Side-chain swaps in a nanobody against a bacterial DUF1993 domain-containing protein

The site on this bacterial DUF1993 domain-containing protein is a largely helical surface where small nonpolar side chains lie among lysines, a glutamate and other polar groups. A binder has to cover the nonpolar parts while leaving the charged groups either in water or beside a suitable partner. The binder here is a 118-residue nanobody with three binding loops, CDR1, CDR2 and CDR3. All structures and binding effects described are predicted by computation, and none is measured in a laboratory.

Target sequence: MLYDLTAVQFSKMLKNLSLILEKGEVFANLKKVDMVVLLNSRLAPDQFNLIRQIQIACDTAKIGVARLTGNLETVPKHDDTETTLPELQARITSVIEYLAQFTEADFAAAATIHVSQPRWEGKYLTGYEFAIEHAIPNLYFHITTAYAILRHNGVDIGKKDYLGPMPYKS

Starting nanobody sequence: QVQLQESGGGLVQAGGSLRLSCTTSGFTSDILAMSWFRQAPGEEREFVGRIFWLSGSTRYADSVKGRFTISRDNAKNTFYLQMNSLKTEDTAVYYCAARESRTFRDYWGQGTQVTVSS

A model of the two together, with the target as the first chain:
């Protein structure tokens, strides 16, 4: 259950984000605008820009799965130094590949594992509560915000780009 | 339907080399990673190495680092395991596996025997 909702679904949503960013680059080229201008765009003065939205989406997926599987000590490090689209795409790819290493068996204790952080002062969430209350909605928030920054700037994207291909059955 | 087929196994003397191939067909979604595993009699299946399709990056088990290399030929839907400096401990059935992007489902080949004689 949590394996499909997190590792698998987060990987799909990050791939969708990558394709949305490619469309952003096509748009920038058509408008003769440097892609870096779009990357530094934001919806409001007190909200994170596109670069930061992408970085946080990547971290939410990566660290979320690491916490649910008890692997936080071995999670790959990212330094938040990206300034270009190729660097951001490389980060997205690295997180997708990290998630792809997990199996359903790695999630056997995920629903009941205790998730905690130093700022919680000894308090914890179960892995199920952490996934539902924090990791899942937080990932979608940042990917949606990244989508919204690009859409607001006129990039030709819509709900189908955000949702990506559907696994229809016959 | 999805199929993976290993080939290139056989008998080789210690210190020698062997190249395994894994040919893929029937995939309707992108492949995220292609992996080699091995299993000696009475032992659990052991990871050997992996290539990630998007980045081309590779990872190897410590027991084979520096001796084994994974490569791919996208034009032939084939990836390879080059095994150099073989040891008797490398004797096993070698399996290739592919993880598809949409569901993270793993597809496995039937395996090919590698026997390293002293």
């Amino acid at each position: 259950m949590l394996y499909d909702l997190t590792a698998v679904q987060f990987s799909k949503m990050l791939k969708n984000l990558s394709l949305i960013l490619e469309k952003g680059e096509v748009f920038a080229n058509l408008k003769k605008v440097d892609m870096v201008v779009l990357l530094n765009s934001r919806l409001a003065p007190d909200q994170f820009n596109l670069i930061r939205q992408i970085q946080i989406a990547c971290d939410t997926a990566k660290i979320g799965v690491a916490r649910l599987t008890g692997n936080l000590e071995t999670v790959p490090k990212h330094d938040d130094t990206e300034t270009t689209l190729p660097e951001l795409q490389a980060r997205i790819t690295s997180v997708i590949e990290y998630l792809a290493q997990f199996t359903e068996a790695d999630f056997a204790a995920a629903a009941t594992i205790h998730v905690s952080q130093p700022r919680w002062e000894g308090k914890y969430l179960t892995g199920y509560e952490f996934a539902i209350e924090h990791a899942i909605p937080n990932l979608y928030f940042h990917i949606t915000t990244a989508y919204a920054i690009l859409r607001h700037n006129g990039v030709d994207i819509g709900k189908k780009d955000y949702l990506g291909p559907m696994p229809y059955k016959s | 339907q999805v199929q993976l087929q290993e080939s290139g196994g056989g008998l080789v003397q210690a210190g020698g080399s062997l190249r395994l191939s894994c040919t893929t067909s029937g995939f309707t979604s992108d492949i995220l990673a292609m992996s080699w595993f091995r299993q000696a009699p009475g032992e659990e299946r052991e990871f050997v190495g992996r290539i990630f399709w998007l980045s081309g990056s590779t990872r190897y088990a410590d027991s084979v680092k520096g001796r084994f290399t994974i490569s791919r030929d996208n034009a032939k839907n084939t990836f390879y395991l080059q095994m150099n400096s073989l040891k008797t401990e490398d004797t096993a059935v070698y399996y290739c596996a592919a993880r598809e992007s949409r569901t993270f489902r793993d597809y496995w080949g039937q395996g090919t025997q590698v026997t390293v004689s002293s």

Residues are numbered sequentially along each chain, without an antibody numbering scheme. In the starting model, L32 in CDR1 rests on target A100. In CDR2, F52 lies against target E97 and Q101, L54 meets target T93, and S55 and R59 form hydrogen bonds to target E97 and Q101, respectively. In CDR3, R99 hydrogen-bonds to the backbone of target A100 and F102, and F104 covers target Y3, A7, V8, S11, L99 and A100. Each trial is made from, and compared with, the best design so far, called the parent sequence.

In trial 1, R102→Y in CDR3 is predicted to stabilize the complex. The arginine only grazes target V8 and P167, whereas the tyrosine lies against target K12, K15 and P165. An aromatic ring probably suits the proline and the lysines' hydrocarbon stems, and the swap also removes a positive charge near those lysines. Elsewhere, binder L32 gains packing against target I96 and binder R59 against target Q101, while binder F104 loses target Y3. The swap enters the parent sequence.

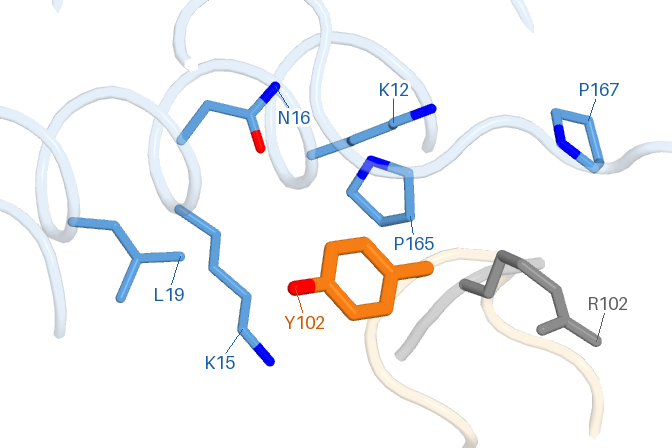
R102→Y is shown with the old side chain in gray, the new one in orange, and target K12, K15, N16, L19, P165 and P167 in blue. Each close-up shows one of several predicted models, with close polar atoms joined by dashes; some don't hold up in repeat predictions, and the text doesn't count them.

Trial 2, L32→H in CDR1, is expected to give a much weaker binder. The leucine sits on target I96 and A100, and with histidine the nanobody cannot be placed reliably on the target. A polar ring is probably a poor match for these two nonpolar residues. The parent sequence keeps L32.

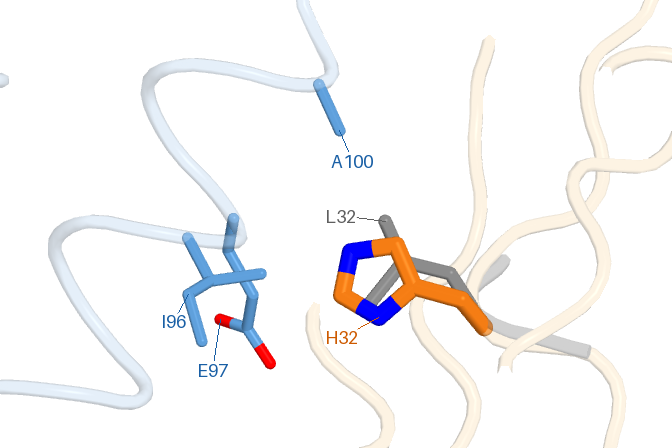
L32→H is shown beside target I96, E97 and A100.

Trial 3 combines L32→W + F104→L and is predicted to destabilize the complex greatly. In the parent sequence, L32 covers target I96 and A100, and F104 spans target A7, V8, S11, L99 and A100. The variant has no dependable binding geometry. Tryptophan may crowd the first patch, or leucine may underfill the second, but the two effects cannot be separated. Neither swap is kept.

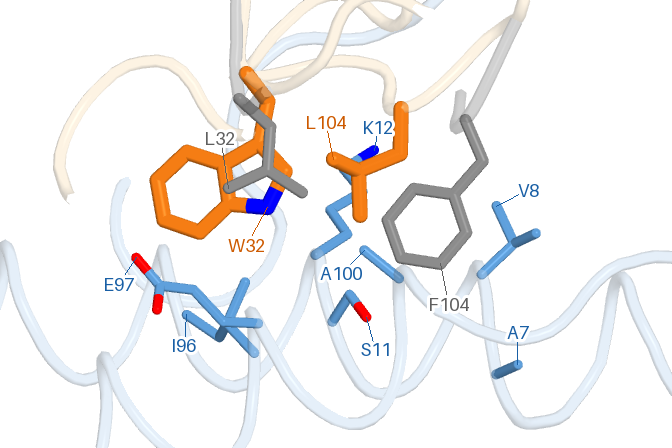
L32→W + F104→L is shown with target A7, V8, S11, I96 and A100.

With F52→R + R99→S, the trial 4 variant is expected to be a far weaker binder. The swaps remove the CDR2 ring that rests on target E97 and the CDR3 arginine that reaches the backbone of target A100 and F102. Although a new arginine could in principle pair with that glutamate, no trustworthy arrangement emerges. Either swap may be responsible, and both are dropped.

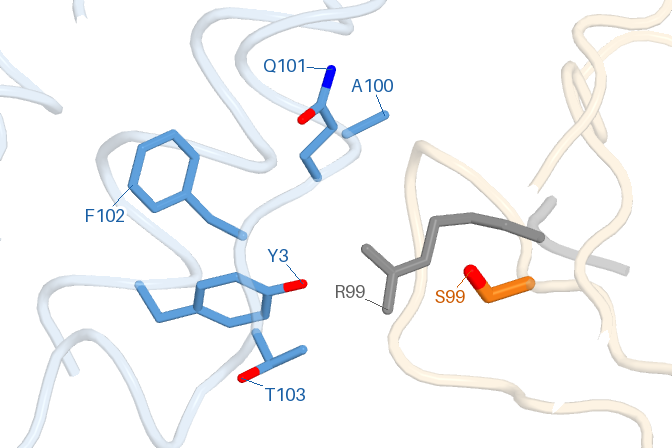
R99→S is shown with the variant laid onto the parent's pose, near target Y3, A100, Q101, F102 and T103.

In trial 5, the adjacent CDR3 swaps T103→V + F104→S are predicted to destabilize the complex severely. Binder T103 only brushes target V8, while binder F104 covers a broad, mostly nonpolar patch. A small, polar serine would plausibly leave that patch exposed, but the variant's placement is uncertain and the valine may contribute too. The parent sequence is unchanged.

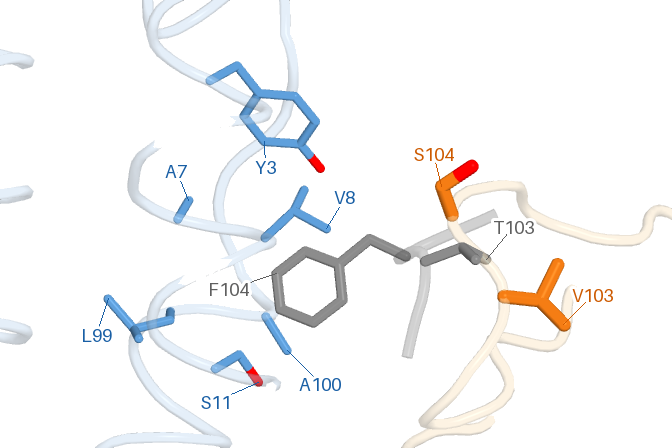
T103→V + F104→S is overlaid on the parent's pose, with target Y3, A7, V8, S11, L99 and A100.

Trial 6, S57→F + Y102→R, is expected to yield a much weaker binder. In CDR2, phenylalanine cannot supply the hydrogen bond that S57 makes to target E97. In CDR3, the return to arginine removes the ring lying on target K12, K15 and P165. Both losses could matter, and there is no reliable model of the variant to show what replaces them. The pair is discarded.

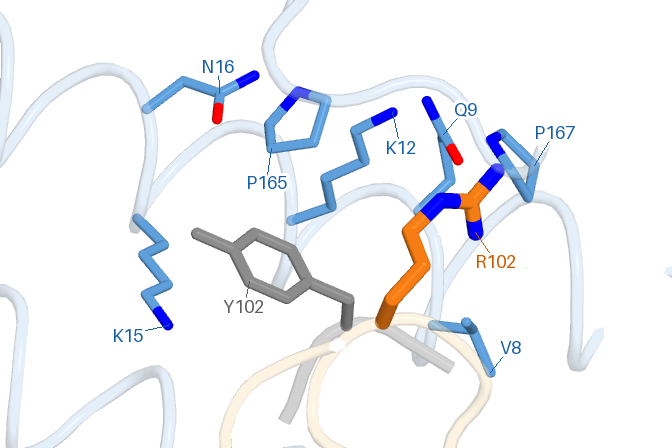
Y102→R is shown among target V8, K12, K15, P165 and P167.

R50→L in CDR2, the swap in trial 7, is predicted to leave the stability of the complex about the same. The arginine makes only glancing contact with target A100 and Q101, and the leucine makes no lasting contact. This position seems to contribute little to the interface, and R50 stays.

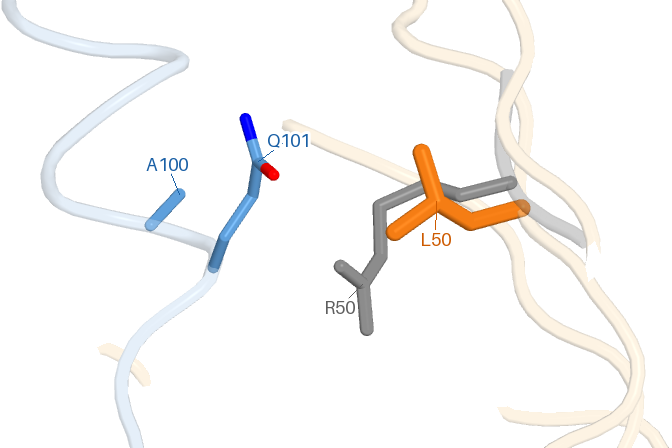
R50→L is shown near target A100 and Q101.

Trial 8 pairs L32→I + F104→P and is predicted to destabilize the complex greatly. Isoleucine keeps the nonpolar character facing target I96 and A100 but branches closer to the backbone. Proline removes the ring from the patch around target V8 and L99 and may bend CDR3. The bound arrangement is left unresolved, so these explanations remain possibilities. Neither swap is carried forward.

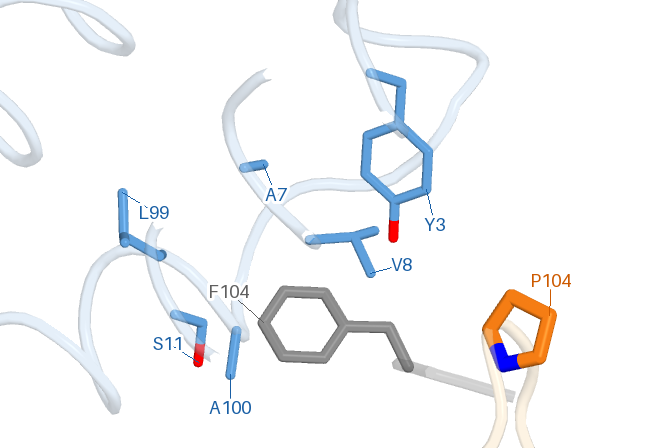
F104→P is overlaid on the parent's pose, beside target Y3, A7, V8, S11, L99 and A100.

For Y102→H + F104→W in trial 9, a far weaker binder is expected. Both CDR3 positions remain aromatic, yet the nanobody has no well-defined placement. Histidine offers less surface to target K12, K15 and P165, and tryptophan may be too large for the patch around target V8 and A100. Aromatic character alone appears insufficient at one or both positions, and the parent sequence stands.

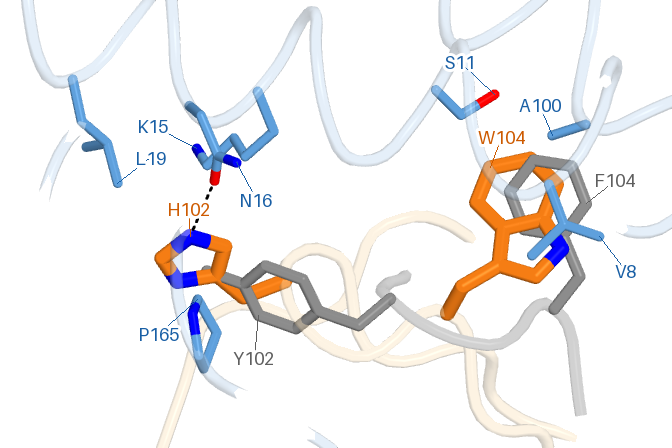
Y102→H + F104→W is shown with target V8, S11, K15, A100 and P165.

In trial 10, W53→V + R99→K is predicted to stabilize the complex. Position 53 in CDR2 has no persistent target contact with either side chain. In CDR3, lysine gives up the arginine's hydrogen bonds to the backbone of target A100 and F102 and only skims A100. Binder R59 also loses its hydrogen bond and packing with target Q101. The contacts do not explain the gain, and neither swap can be credited alone. Both join the parent sequence.

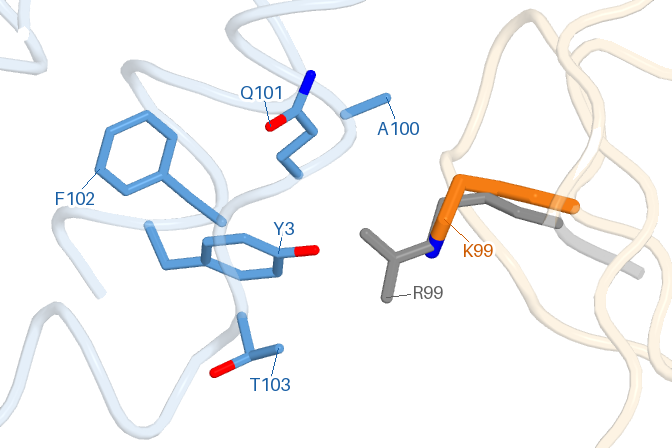
R99→K is shown near target Y3, A100, Q101, F102 and T103.

The trial 11 variant, S57→Q + Y102→W, is expected to be a weaker binder. Binder S57 by now only brushes target E97, and glutamine makes no stable contact. Tryptophan retains the tyrosine's partners, target K12, K15 and P165, and adds target L19. Binder R59 regains its hydrogen bond to target Q101, but a salt bridge that the parent sequence forms between D30 in CDR1 and target K15 disappears. The larger ring may disturb that lysine, although the glutamine could also carry a cost. Both swaps are dropped.

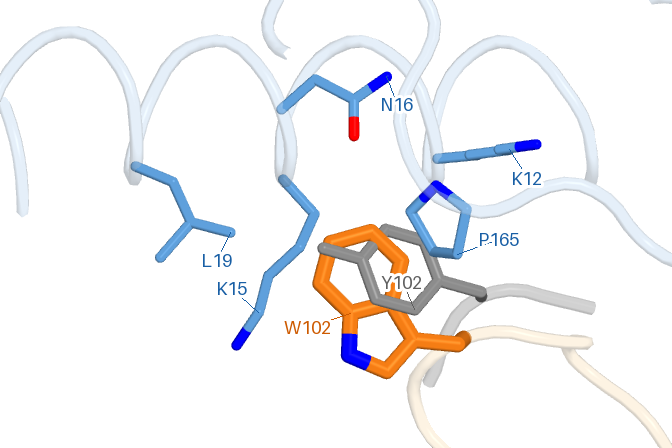
Y102→W is shown with target K12, K15, N16, L19 and P165.

Trial 12, L54→E in CDR2, is expected to give a stronger binder. In the parent sequence, the leucine makes only light contact with target T93 and E97, whereas the glutamate settles against T93. Its hydrocarbon stem may supply the packing while its charged end stays in water, which would suit the edge of an interface. No new salt bridge appears. E54 is carried forward.

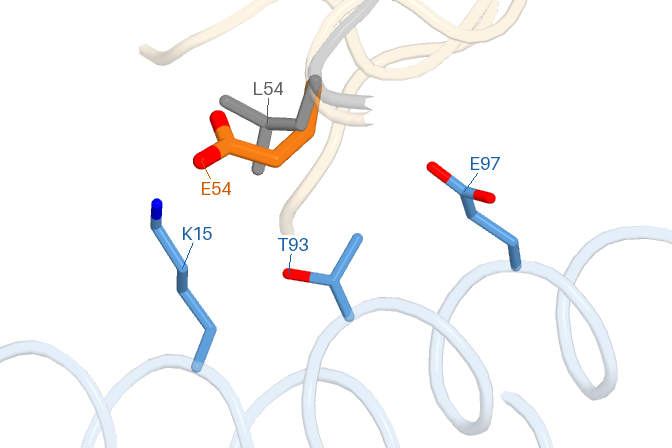
L54→E is shown beside target K15, T93 and E97.

In trial 13, K99→D in CDR3 is predicted to destabilize the complex severely. The lysine has only marginal contact with target A100, too little to explain why the aspartate variant cannot be placed with confidence. A short, negative side chain may be unfavorable near the target's backbone carbonyls, or it may alter the shape of CDR3. K99 is retained.

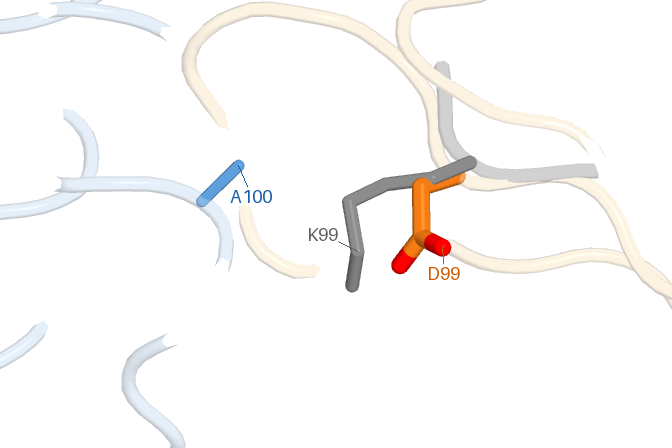
K99→D is overlaid on the parent's pose, next to target A100.

With S101→T in CDR3, the trial 14 variant is expected to bind about as strongly as the parent sequence. Serine lightly touches target S11 and K15, and threonine, with its extra methyl group, rests more fully on K15. The added contact brings no clear benefit, so S101 stays.

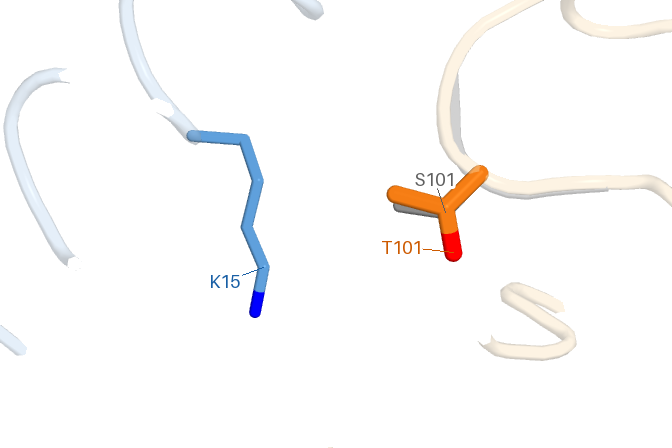
S101→T is shown with target K15.

F52→M in CDR2, tested in trial 15, is predicted to destabilize the complex greatly. Phenylalanine lies across target E97, A100 and Q101, while methionine keeps only E97. A flat, rigid ring probably covers this stretch of helix in a way that a flexible chain cannot. The parent sequence keeps F52.

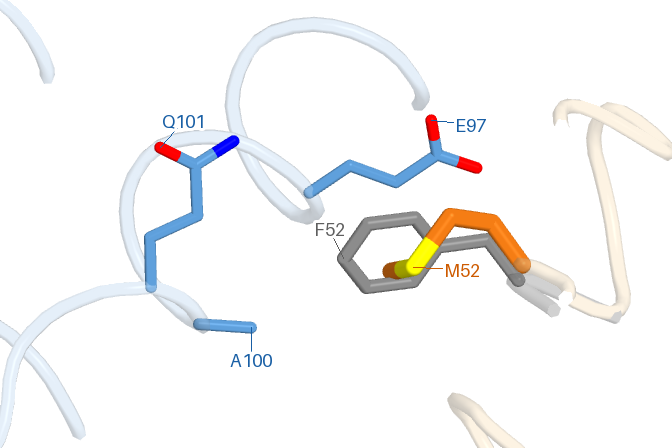
F52→M is shown against target E97, A100 and Q101.

Trial 16, L32→Y + F52→M, is expected to produce a weaker binder. Tyrosine preserves the leucine's contacts with target I96 and A100, but methionine scarcely reaches target E97, and the nanobody shifts. Binder F37 now meets target T103, and target Q101 gains packing from binder R50 and a hydrogen bond from binder R59. In exchange, binder D30 loses its salt bridge to target K15, binder E54 leaves target T93, and binder S55 loses its backbone hydrogen bond to target E97. The penalty is smaller than for F52→M alone, which suggests that tyrosine partly compensates in this shifted arrangement. Neither swap is kept.

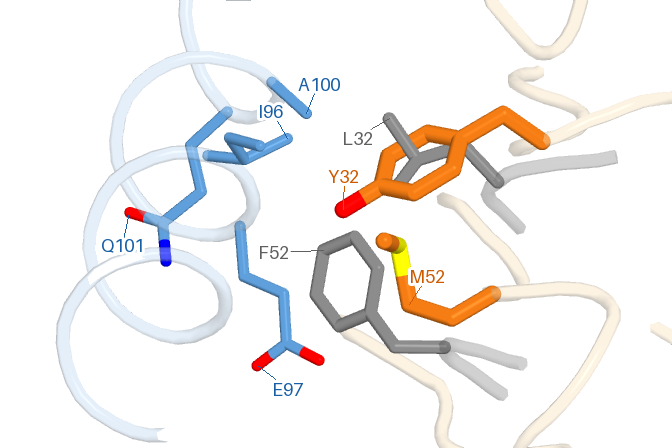
L32→Y + F52→M is shown with target I96, E97, A100 and Q101.

In trial 17, S101→D in CDR3 is predicted to destabilize the complex. Where serine only grazes target S11 and K15, aspartate forms a salt bridge with K15, and binder K99 gains packing against target A100. However, binder D30 loses its own bridge to the same lysine. The two aspartates may compete for one partner, so that the interface takes on another charge without gaining an ion pair. The swap is dropped.

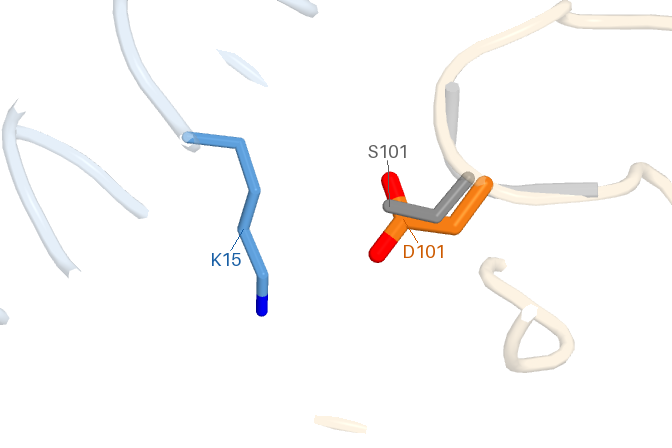
S101→D is shown beside target K15.

The best design overall is the parent sequence established in trial 12, which carries W53→V + L54→E + R99→K + R102→Y. It is expected to be a much stronger binder than the starting nanobody, and its interface is predicted with confidence.

Final nanobody sequence: QVQLQESGGGLVQAGGSLRLSCTTSGFTSDILAMSWFRQAPGEEREFVGRIFVESGSTRYADSVKGRFTISRDNAKNTFYLQMNSLKTEDTAVYYCAAKESYTFRDYWGQGTQVTVSS

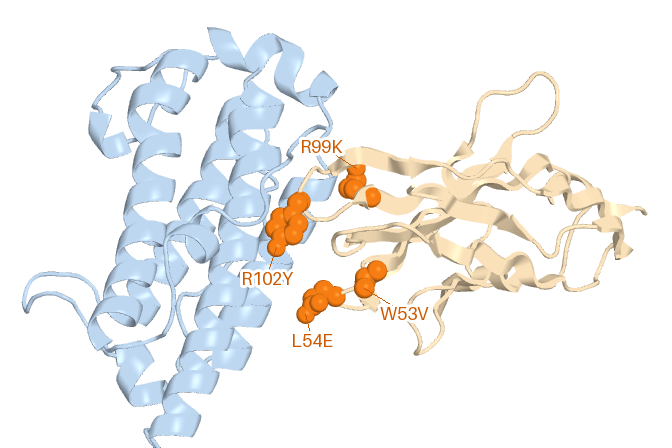
The whole final complex is shown with the target in pale blue, the binder in pale orange, and the side chains that differ from the start as orange spheres.

For this target, the predictions favor an interface carried by three aromatic rings and a leucine. Binder F104 covers target A7, V8, S11, L99 and A100, binder F52 spans target E97, A100 and Q101, binder Y102 lies on target K12, K15 and P165, and binder L32 caps target I96 and A100. The case for F104 is less direct than for the others, because it is only ever replaced alongside a second swap. Around these, the favored design has polar side chains: D30 as the single salt-bridge partner of target K15, S55 hydrogen-bonded to target E97, and E54 against target T93. It also has a long, positive side chain at binder position 99, where lysine is favored in combination with V53.

On the binder, the predictions argue against histidine at 32, methionine at 52, arginine at 102, and aspartate at 99 or 101. They also favor preserving existing contacts over simply adding more, since variants that gain a contact while losing the bridge between binder D30 and target K15 are expected to be weaker binders.